Target, an antirestriction protein from Marinobacter (possibly one domain of it): MSATAPCLSSAPASVFKFRKAAFPDYLSAYRAEIEQTVFSVMAEWQPQFRGAQWLYLATNSAGFFMEPVINERLKLFNPRNLVAVRADATTAGMALSLVAFTRLGCFTGDPVFYTAYNRLWLDAMDSANANDIKRLIA

Starting binder, a nanobody of 118 residues: QVQLQESGGGLVQAGGSLRLSCAASGTTSNIVWMGWYRQAPGKERELVAGINIRGIITYADSVKSRFTISRDNAKNTVYLQMNSLKPEDTAVYYCAAFDLSDDFTLYWGQGTQVTVSS

Predicted structure:
């Protein structure tokens, strides 16, 4: 007896994909600052969040983001724009990483963070998570 | 279920100081953020300063060196010390509290007028 699930056969070919990766060489001089800034933004948006493993992920456009390893969606509130969302790990990770690159770009003046932001933005905006990410970081 | 009581607004000369207070009462156990927002006529409401339950403070860039937020945890009260006031700080200041429960409720105070004369 064989059964074919139509939903599985219709998965969109354009679904954005991420892969586990090493921390990228072009950002390696700022590894500690990037991690600390991502953690700081998480503590701002979800102050009840405690201790987690984090993944380094690469995107199709050579973007990089950090993703928390979580079992359930996160309740996030950005007080700067009053946006509240219930986010999966990918939405949270991409939004946190985009904000971290913005802050470090402003703080350091190093154009590498503009490059990091733009690479991640391209794939984040092509993903199913684009609307929530855009709302969080606006 | 949460009520916010602001106090401390008023009229002050440029260069002067004011201290705003906001006390939260009612069902406050899930409040994770308290802060101040302001709205000048014809403008959108904007963040001024806030503090979360972890003690992390956020300031708007325009006020960062001049305003200080603090919290009295025992009283569920936040304070905004506003120094070196400028006419551009003239606005209605609203206290807000964010409840991180399943329905994501944002509570607002009635607002207090701050007027800075030149």
């Amino acid at each position: 007896m064989s059964a074919t699930a139509p939903c599985l056969s219709s998965a969109p070919a354009s679904v954005f994909k991420f892969r586990k990766a090493a921390f990228p060489d072009y950002l390696s001089a700022y590894r500690a600052e990037i991690e600390q800034t991502v953690f700081s933004v998480m503590a701002e948006w979800q102050p009840q969040f405690r201790g987690a493993q984090w993944l380094y992920l690469a995107t199709n456009s050579a973007g990089f983001f950090m993703e928390p390893v979580i079992n359930e969606r996160l309740k996030l509130f950005n007080p700067r724009n009053l946006v509240a969302v219930r986010a999966d790990a990918t939405t949270a990770g991409m939004a946190l990483s985009l904000v971290a690159f913005t802050r470090l770009g402003c703080f350091t003046g190093d154009p590498v963070f503009y490059t990091a932001y733009n690479r991640l933005w391209l794939d984040a905006m092509d993903s199913a998570n684009a609307n929530d990410i855009k709302r969080l970081i606006a | 279920q949460v009520q916010l009581q602001e106090s401390g607004g008023g009229l002050v000369q440029a260069g002067g100081s004011l201290r705003l207070s906001c006390a939260a009462s009612g069902t406050t156990s899930n409040i994770v953020w308290m802060g101040w927002y302001r709205q000048a006529p014809g403008k959108e409401r904007e963040l001024v300063a806030g503090i979360n339950i972890r003690g992390i403070i956020t300031y708007a860039d325009s006020v960062k060196s001049r305003f200080t937020i603090s919290r009295d945890n025992a009283k569920n009260t936040v304070y905004l010390q506003m120094n070196s006031l400028k006419p551009e700080d003239t606005a209605v200041y609203y206290c807000a509290a964010f409840d991180l429960s399943d329905d994501f409720t944002l509570y607002w105070g009635q607002g207090t007028q701050v007027t800075v004369s030149s």

The site comprised target Ala43 and Glu44 in a helix, Pro47, Gln48, Pro79 and Arg80 in loops, and Lys75, Phe77, Leu82 and Ala84 to Arg86 in strands. The binder's CDR2 faced the region around Pro47, while CDR3 lay against the strands.

All structures and binding outcomes here were predicted by computer, not measured. Numbering is sequential along each chain, not an antibody scheme. Substitutions are always in the binder, and their contact partners in the target.

## Mutant 1: Phe104Val + Leu106Phe

In CDR3, Phe104 lay against Lys75, Ala84, Val85 and Arg86, and Leu106 against Leu82. This variant's predicted affinity sank below that of the running best, the starting design. Phe106 added Phe77, but Val104 only grazed Lys75, suggesting that valine was too short to cover the strands.

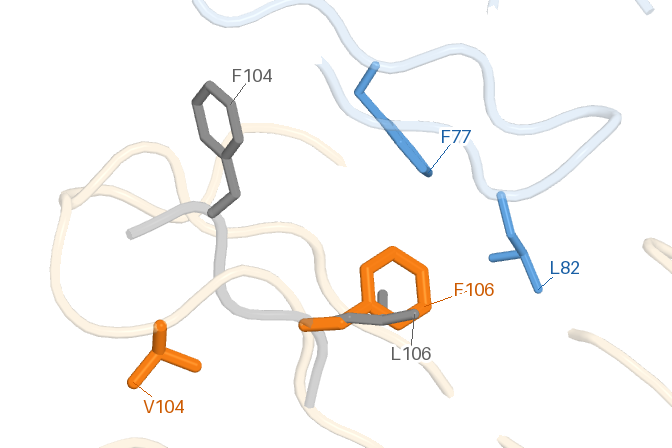
Phe104Val + Leu106Phe near Phe77 and Leu82, with old side chains gray (overlaid on the new pose), new ones orange and target residues blue. In every panel, a dashed line is a polar contact in that particular model; some don't hold up in repeat predictions, and the text doesn't count them.

## Mutant 2: Trp33Thr + Arg54Tyr

Trp33 in CDR1 covered Phe77 and Pro79; Arg54 in CDR2 touched Pro47 and hydrogen-bonded to the Phe49 backbone. Carrying these substitutions, the binder was predicted to bind far worse. Tyr54 kept Pro47 and bonded to Arg50, but Thr33 merely brushed Pro47. Losing the broad indole ring was the likelier cost.

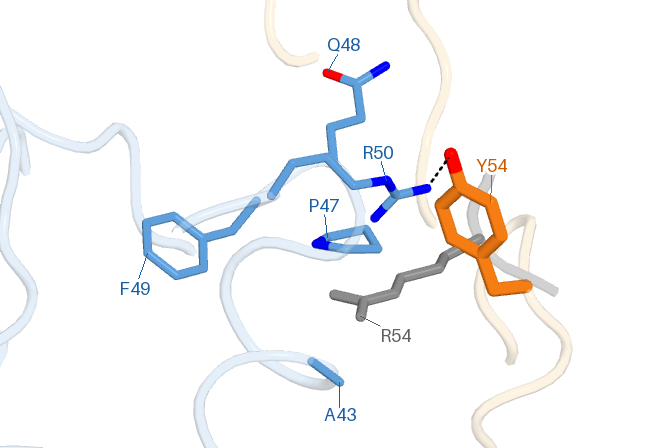
Arg54Tyr near Pro47, Phe49 and Arg50.

## Mutant 3: Ile56Val + Phe98Ile

Ile56 in CDR2 touched Ala43, and Phe98 in CDR3 touched Phe77 and Ala84. No net effect on computed binding followed. Val56 added Glu44, while Ile98 kept only Phe77. Both positions stayed hydrophobic, and small gains and losses may have cancelled.

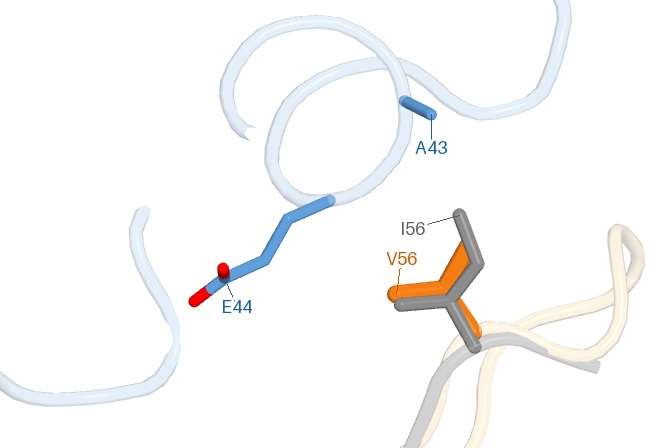
Ile56Val beside Ala43 and Glu44.

## Mutant 4: Phe98Glu + Ser101Trp

Phe98 rested on Phe77 and Ala84, while Ser101 in CDR3 scarcely reached Lys75. With this pair, modelled affinity fell sharply. Glu98 formed a salt bridge with Lys75, binder Asp102 lost its own, and Trp101 found no stable partner. A charge against Phe77 was probably costly, though the tryptophan may have contributed.

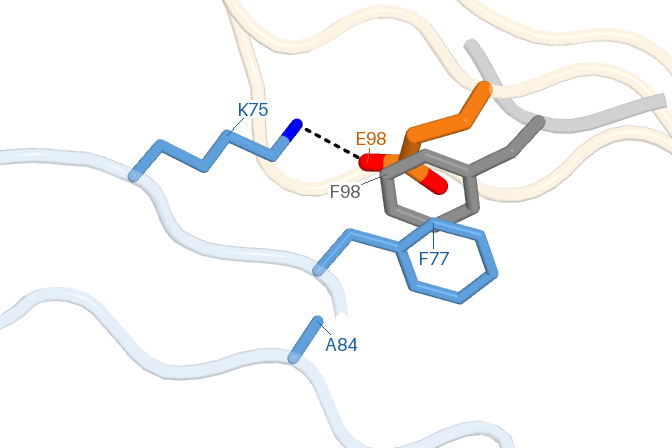
Phe98Glu among Lys75, Phe77 and Ala84.

## Mutant 5: Ile53Val + Ser101Thr

Ile53 in CDR2 sat on Pro47, and Ser101 skimmed Lys75. These substitutions seemed to leave predicted affinity where it was. Both contacts persisted, so a methyl group more or less apparently mattered little here.

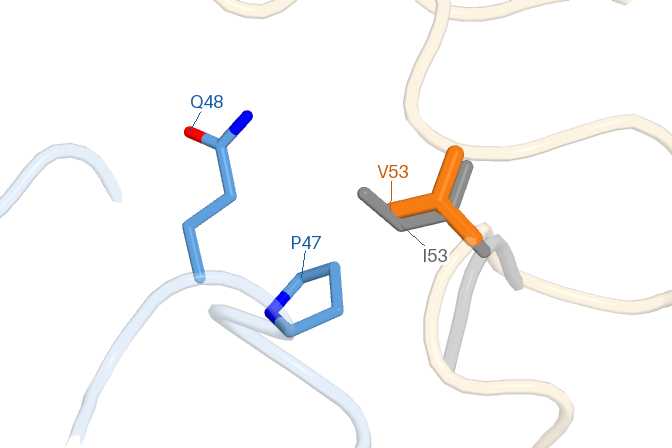
Ile53Val near Pro47 and Gln48.

## Mutant 6: Leu100Val + Leu106Ile

In CDR3, Leu100 leaned on Lys75 and Leu106 on Leu82. I'd call this pair neutral for predicted binding. Val100 made a backbone hydrogen bond to Lys75, perhaps offsetting Ile106's looser fit and the loss of binder Asp102's salt bridge to that lysine.

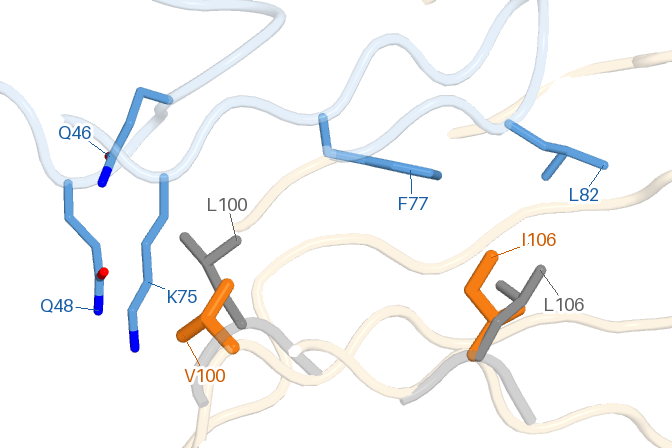
Leu100Val + Leu106Ile near Lys75, Phe77 and Leu82.

## Mutant 7: Arg54Gly + Leu100Asp

Arg54 engaged Pro47 and the Phe49 backbone, and Leu100 touched Lys75. Predicted affinity rose, making this the running best. Gly54 hardly met Pro47, but its binder neighbours gained: Asn52 bonded to the Glu44 backbone, Ile53 reached Gln48, and Ile56 reached Glu44. Asp100 made a backbone hydrogen bond to Lys75, while binder Asp102 lost its bridge there. Glycine may have let CDR2 settle closer, though neither substitution was tested alone.

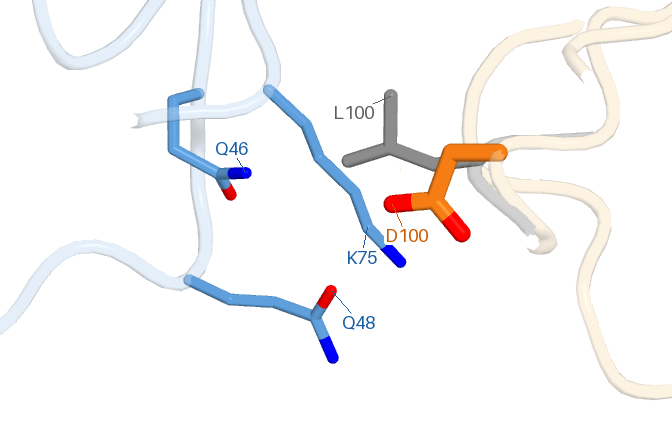
Leu100Asp near Gln46, Gln48 and Lys75.

## Mutant 8: Asn52Tyr + Asp102Asn

Asn52 in CDR2 bonded to the Ala43 and Glu44 backbones and touched Pro47; Asp102 in CDR3 made a backbone hydrogen bond to Arg86. The mutant was predicted to bind far worse than the running best. Tyr52 bonded to the Glu44 and Phe77 backbones, but binder Ile56 left the helix, and Asn102 only grazed Arg86. Crowding in CDR2 and the lost charge near Arg86 were both plausible causes.

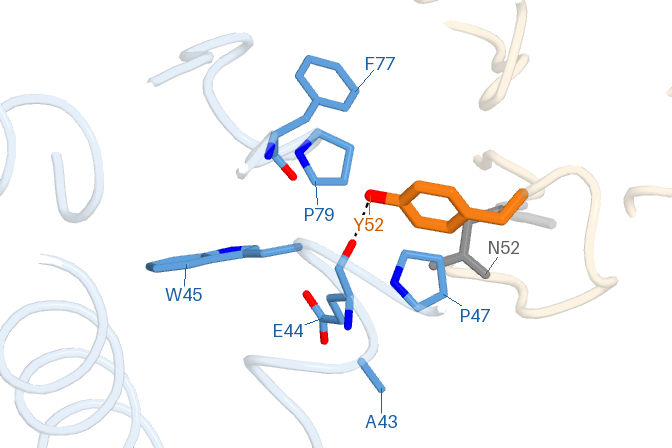
Asn52Tyr among Ala43, Glu44, Pro47 and Phe77.

## Mutant 9: Asp102Tyr + Phe104Glu

Asp102 bonded to Arg86, and Phe104 spanned Lys75 and Ala84 to Arg86. Computed binding was impaired. Tyr102 preserved the backbone hydrogen bond, while Glu104 traded broad packing for a salt bridge with Arg86. An exposed ion pair, competing with water, probably could not replace that nonpolar coverage.

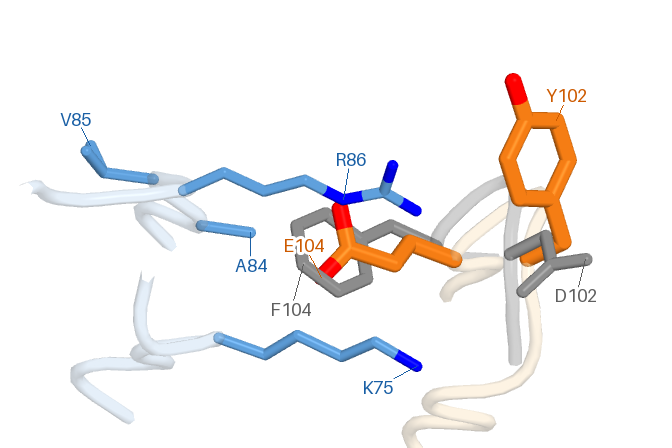
Asp102Tyr + Phe104Glu near Lys75, Ala84, Val85 and Arg86.

## Mutant 10: Thr58Ser + Leu106Pro

Thr58 in CDR2 touched Arg80, and Leu106 touched Leu82. With these substitutions, predicted affinity fell. Ser58 made only glancing contacts, Pro106 held no lasting ones, and binder Phe104 lost Val85. Proline restricts the backbone and may have distorted CDR3.

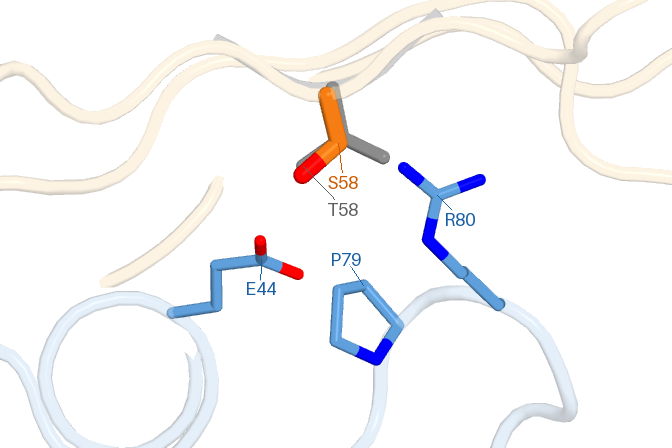
Thr58Ser near Glu44, Pro79 and Arg80.

## Mutant 11: Gly54Asn + Phe98Leu

Gly54 brushed Pro47, and Phe98 met Phe77 and Ala84. This pair appeared to leave modelled affinity lower. Asn54 bonded to the Pro47 and Phe49 backbones, but binder Asn52 and Ile56 lost Glu44, and Leu98 lost Ala84. The new bonds may have come at the expense of CDR2's fit on the helix.

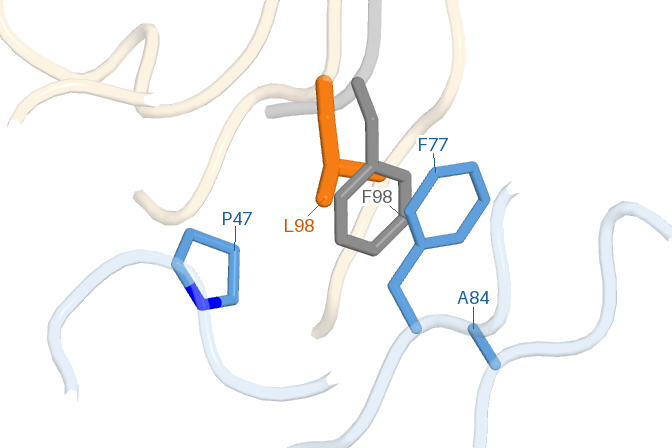
Phe98Leu near Pro47, Phe77 and Ala84.

## Mutant 12: Ile53Leu + Asp100Asn

Ile53 touched Gln48, and Asp100 made its backbone bond to Lys75. I'd call the pair neutral for computed binding. Leu53 added Pro47, while Asn100 kept the backbone bond and added a hydrogen bond to Gln48. A negative charge at 100 therefore looked dispensable.

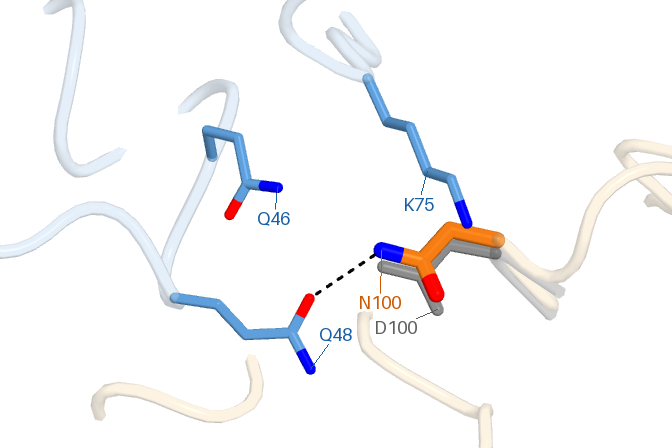
Asp100Asn near Gln46, Gln48 and Lys75.

## Mutant 13: Thr58Asn + Phe98Trp

Thr58 lay against Arg80, and Phe98 against Phe77 and Ala84. Predicted affinity sank far below the running best. Asn58 made only faint contacts, Trp98 kept just Phe77, and binder Leu106 lost Leu82. The larger ring may have fitted poorly in this setting, with asparagine adding little packing.

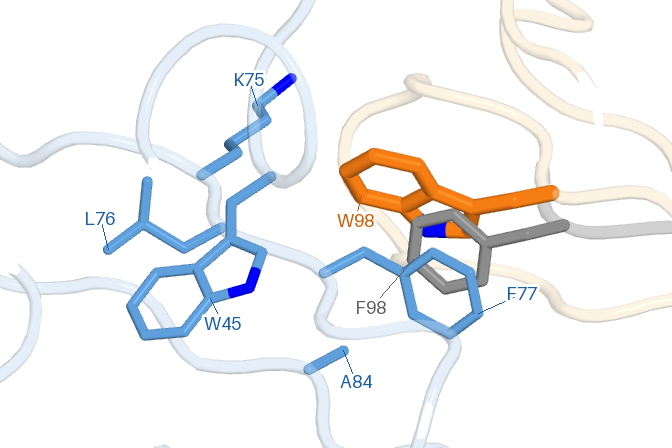
Phe98Trp near Lys75, Phe77 and Ala84.

## Mutant 14: Phe98Ser + Asp100Phe

Phe98 covered Phe77 and Ala84, and Asp100 bonded to Lys75. Carrying this pair, the binder was expected to bind worse. Ser98 retained Phe77 and Phe100 spread over Gln46, Lys75 and Phe77, but binder Phe104 lost Lys75 and Val85. Moving the ring along CDR3 seemingly disturbed existing packing.

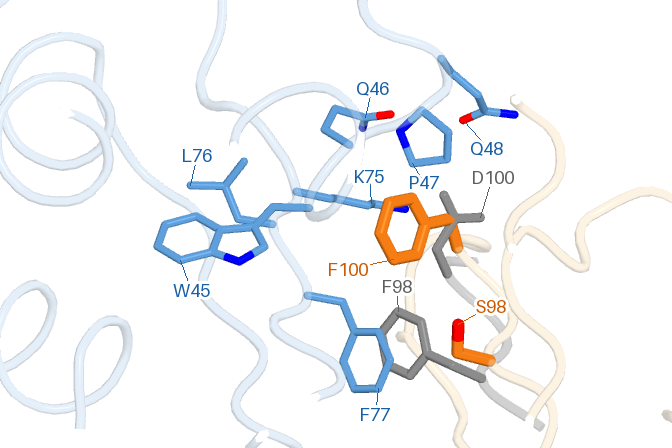
Phe98Ser + Asp100Phe near Gln46, Lys75 and Phe77.

## Mutant 15: Thr58Asn + Phe98Leu

Again, Thr58 touched Arg80, and Phe98 touched Phe77 and Ala84. What followed for modelled binding was impairment. Asn58 shifted to Glu44, Leu98 kept only Phe77, and binder Asn52 lost both bonds to the helix, a plausible cost. The milder drop than in mutant 13 showed that, alongside Asn58, leucine fared better than tryptophan.

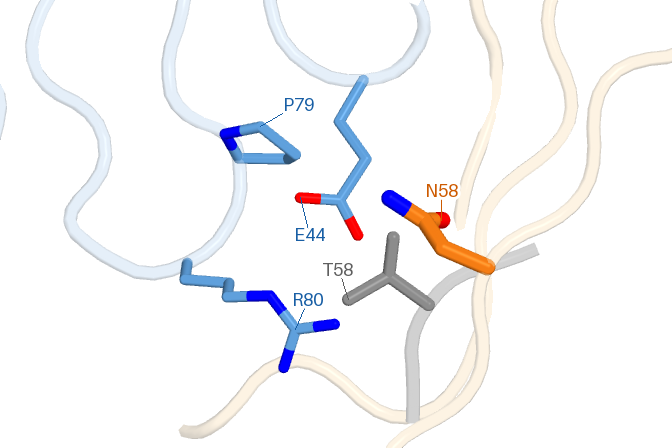
Thr58Asn near Glu44, Pro79 and Arg80.

## Mutant 16: Ile56Val + Thr58Ile

Ile56 sat on Ala43 and Glu44, and Thr58 on Arg80. With this pair, predicted affinity rose, giving a new running best that also retained Gly54 and Asp100. Val56 kept both partners and Ile58 moved to Glu44, although binder Asn52 lost its bond to that residue. Isoleucine may have suited the nonpolar stem of Glu44, but the contacts did not clearly explain the gain.

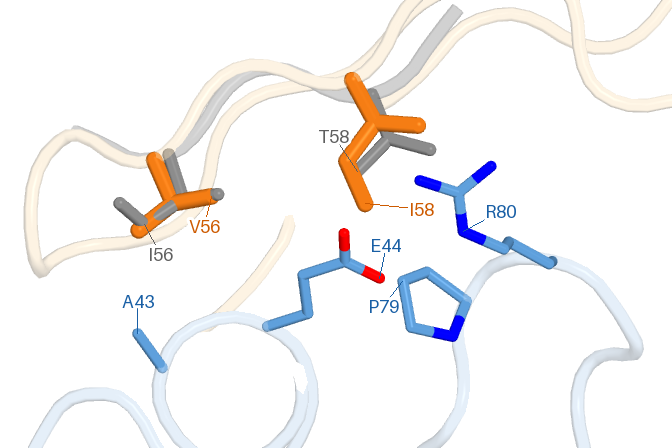
Ile56Val + Thr58Ile near Ala43, Glu44 and Arg80.

## Mutant 17: Phe98Trp + Phe104Met

Phe98 met Phe77 and Ala84, and Phe104 covered Lys75 and Ala84 to Arg86. These substitutions seemed to leave computed affinity unchanged. Both replacements kept all those partners, though binder Asp102 lost a salt bridge with Arg86. Flexible methionine may have made room for tryptophan, whose effect evidently depended on context, given mutant 13.

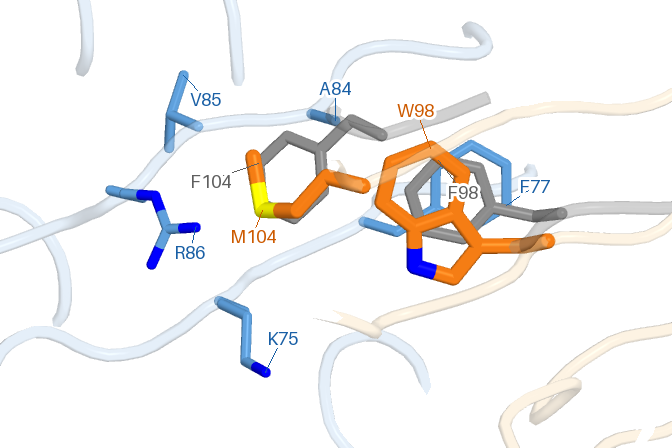
Phe98Trp + Phe104Met near Lys75, Phe77, Ala84 and Arg86.

## Mutant 18: Asn52Met + Phe104Val

Asn52 bonded to the Ala43 backbone and touched Pro47, while Phe104 covered the strands. I'd call this pair a heavy loser for predicted binding. The complex could not be modelled reliably, leaving its contacts unknown. Removing a hydrogen-bonding amide and a large ring plausibly weakened two anchors at once.

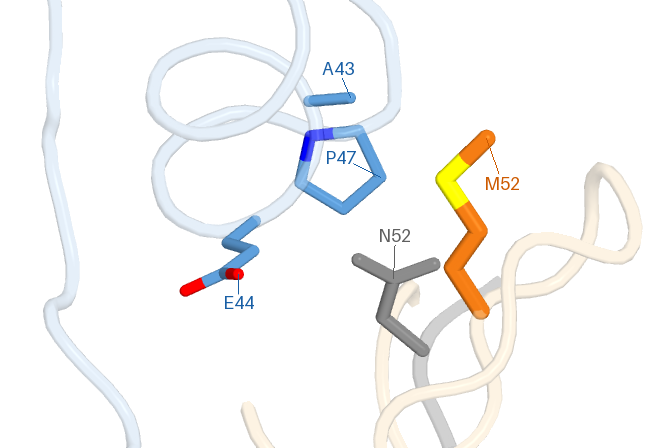
Asn52Met near Ala43, Glu44 and Pro47.

## What the target asked of a binder

The overall best was mutant 16, carrying Arg54Gly + Ile56Val + Thr58Ile + Leu100Asp: QVQLQESGGGLVQAGGSLRLSCAASGTTSNIVWMGWYRQAPGKERELVAGINIGGVIIYADSVKSRFTISRDNAKNTVYLQMNSLKPEDTAVYYCAAFDDSDDFTLYWGQGTQVTVSS

Its interface was confidently modelled, and its predicted binding was far better than the starting design's.

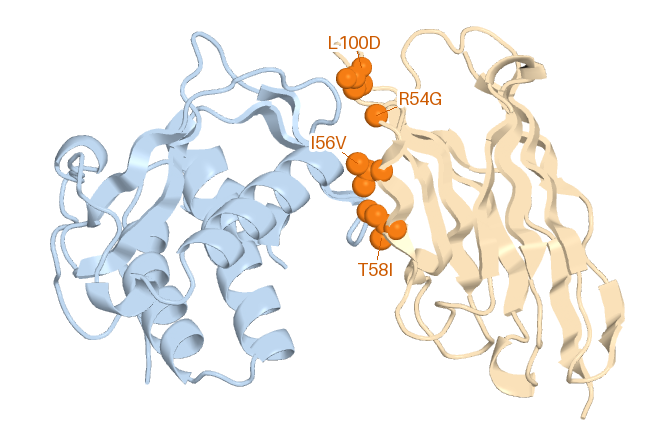
The final complex, with the target pale blue, the binder pale orange and side chains differing from the start as orange spheres.

Because substitutions came in pairs, lessons about single positions remained inferences. The predictions favored large nonpolar side chains over the strands and adjoining loop: binder Trp33 on Phe77 and Pro79, Phe98 on Phe77 and Ala84, and Phe104 across Lys75 and Ala84 to Arg86. Binder Leu106, Tyr37 and Trp108 surrounded Leu82.

In CDR2, they favored Asn52 bonding to the Ala43 backbone, glycine at 54, and branched hydrophobic residues at 53, 56 and 58. In CDR3, position 100 accepted aspartate or asparagine with a backbone bond to Lys75, and Asp102 paired with Lys75 and Arg86 in the final model.

The predictions disfavored mutants with a small residue at 33, bulk at 52, serine or asparagine at 58, glutamate or serine at 98, valine or glutamate at 104, or proline at 106. New salt bridges did not appear to repay lost hydrophobic packing.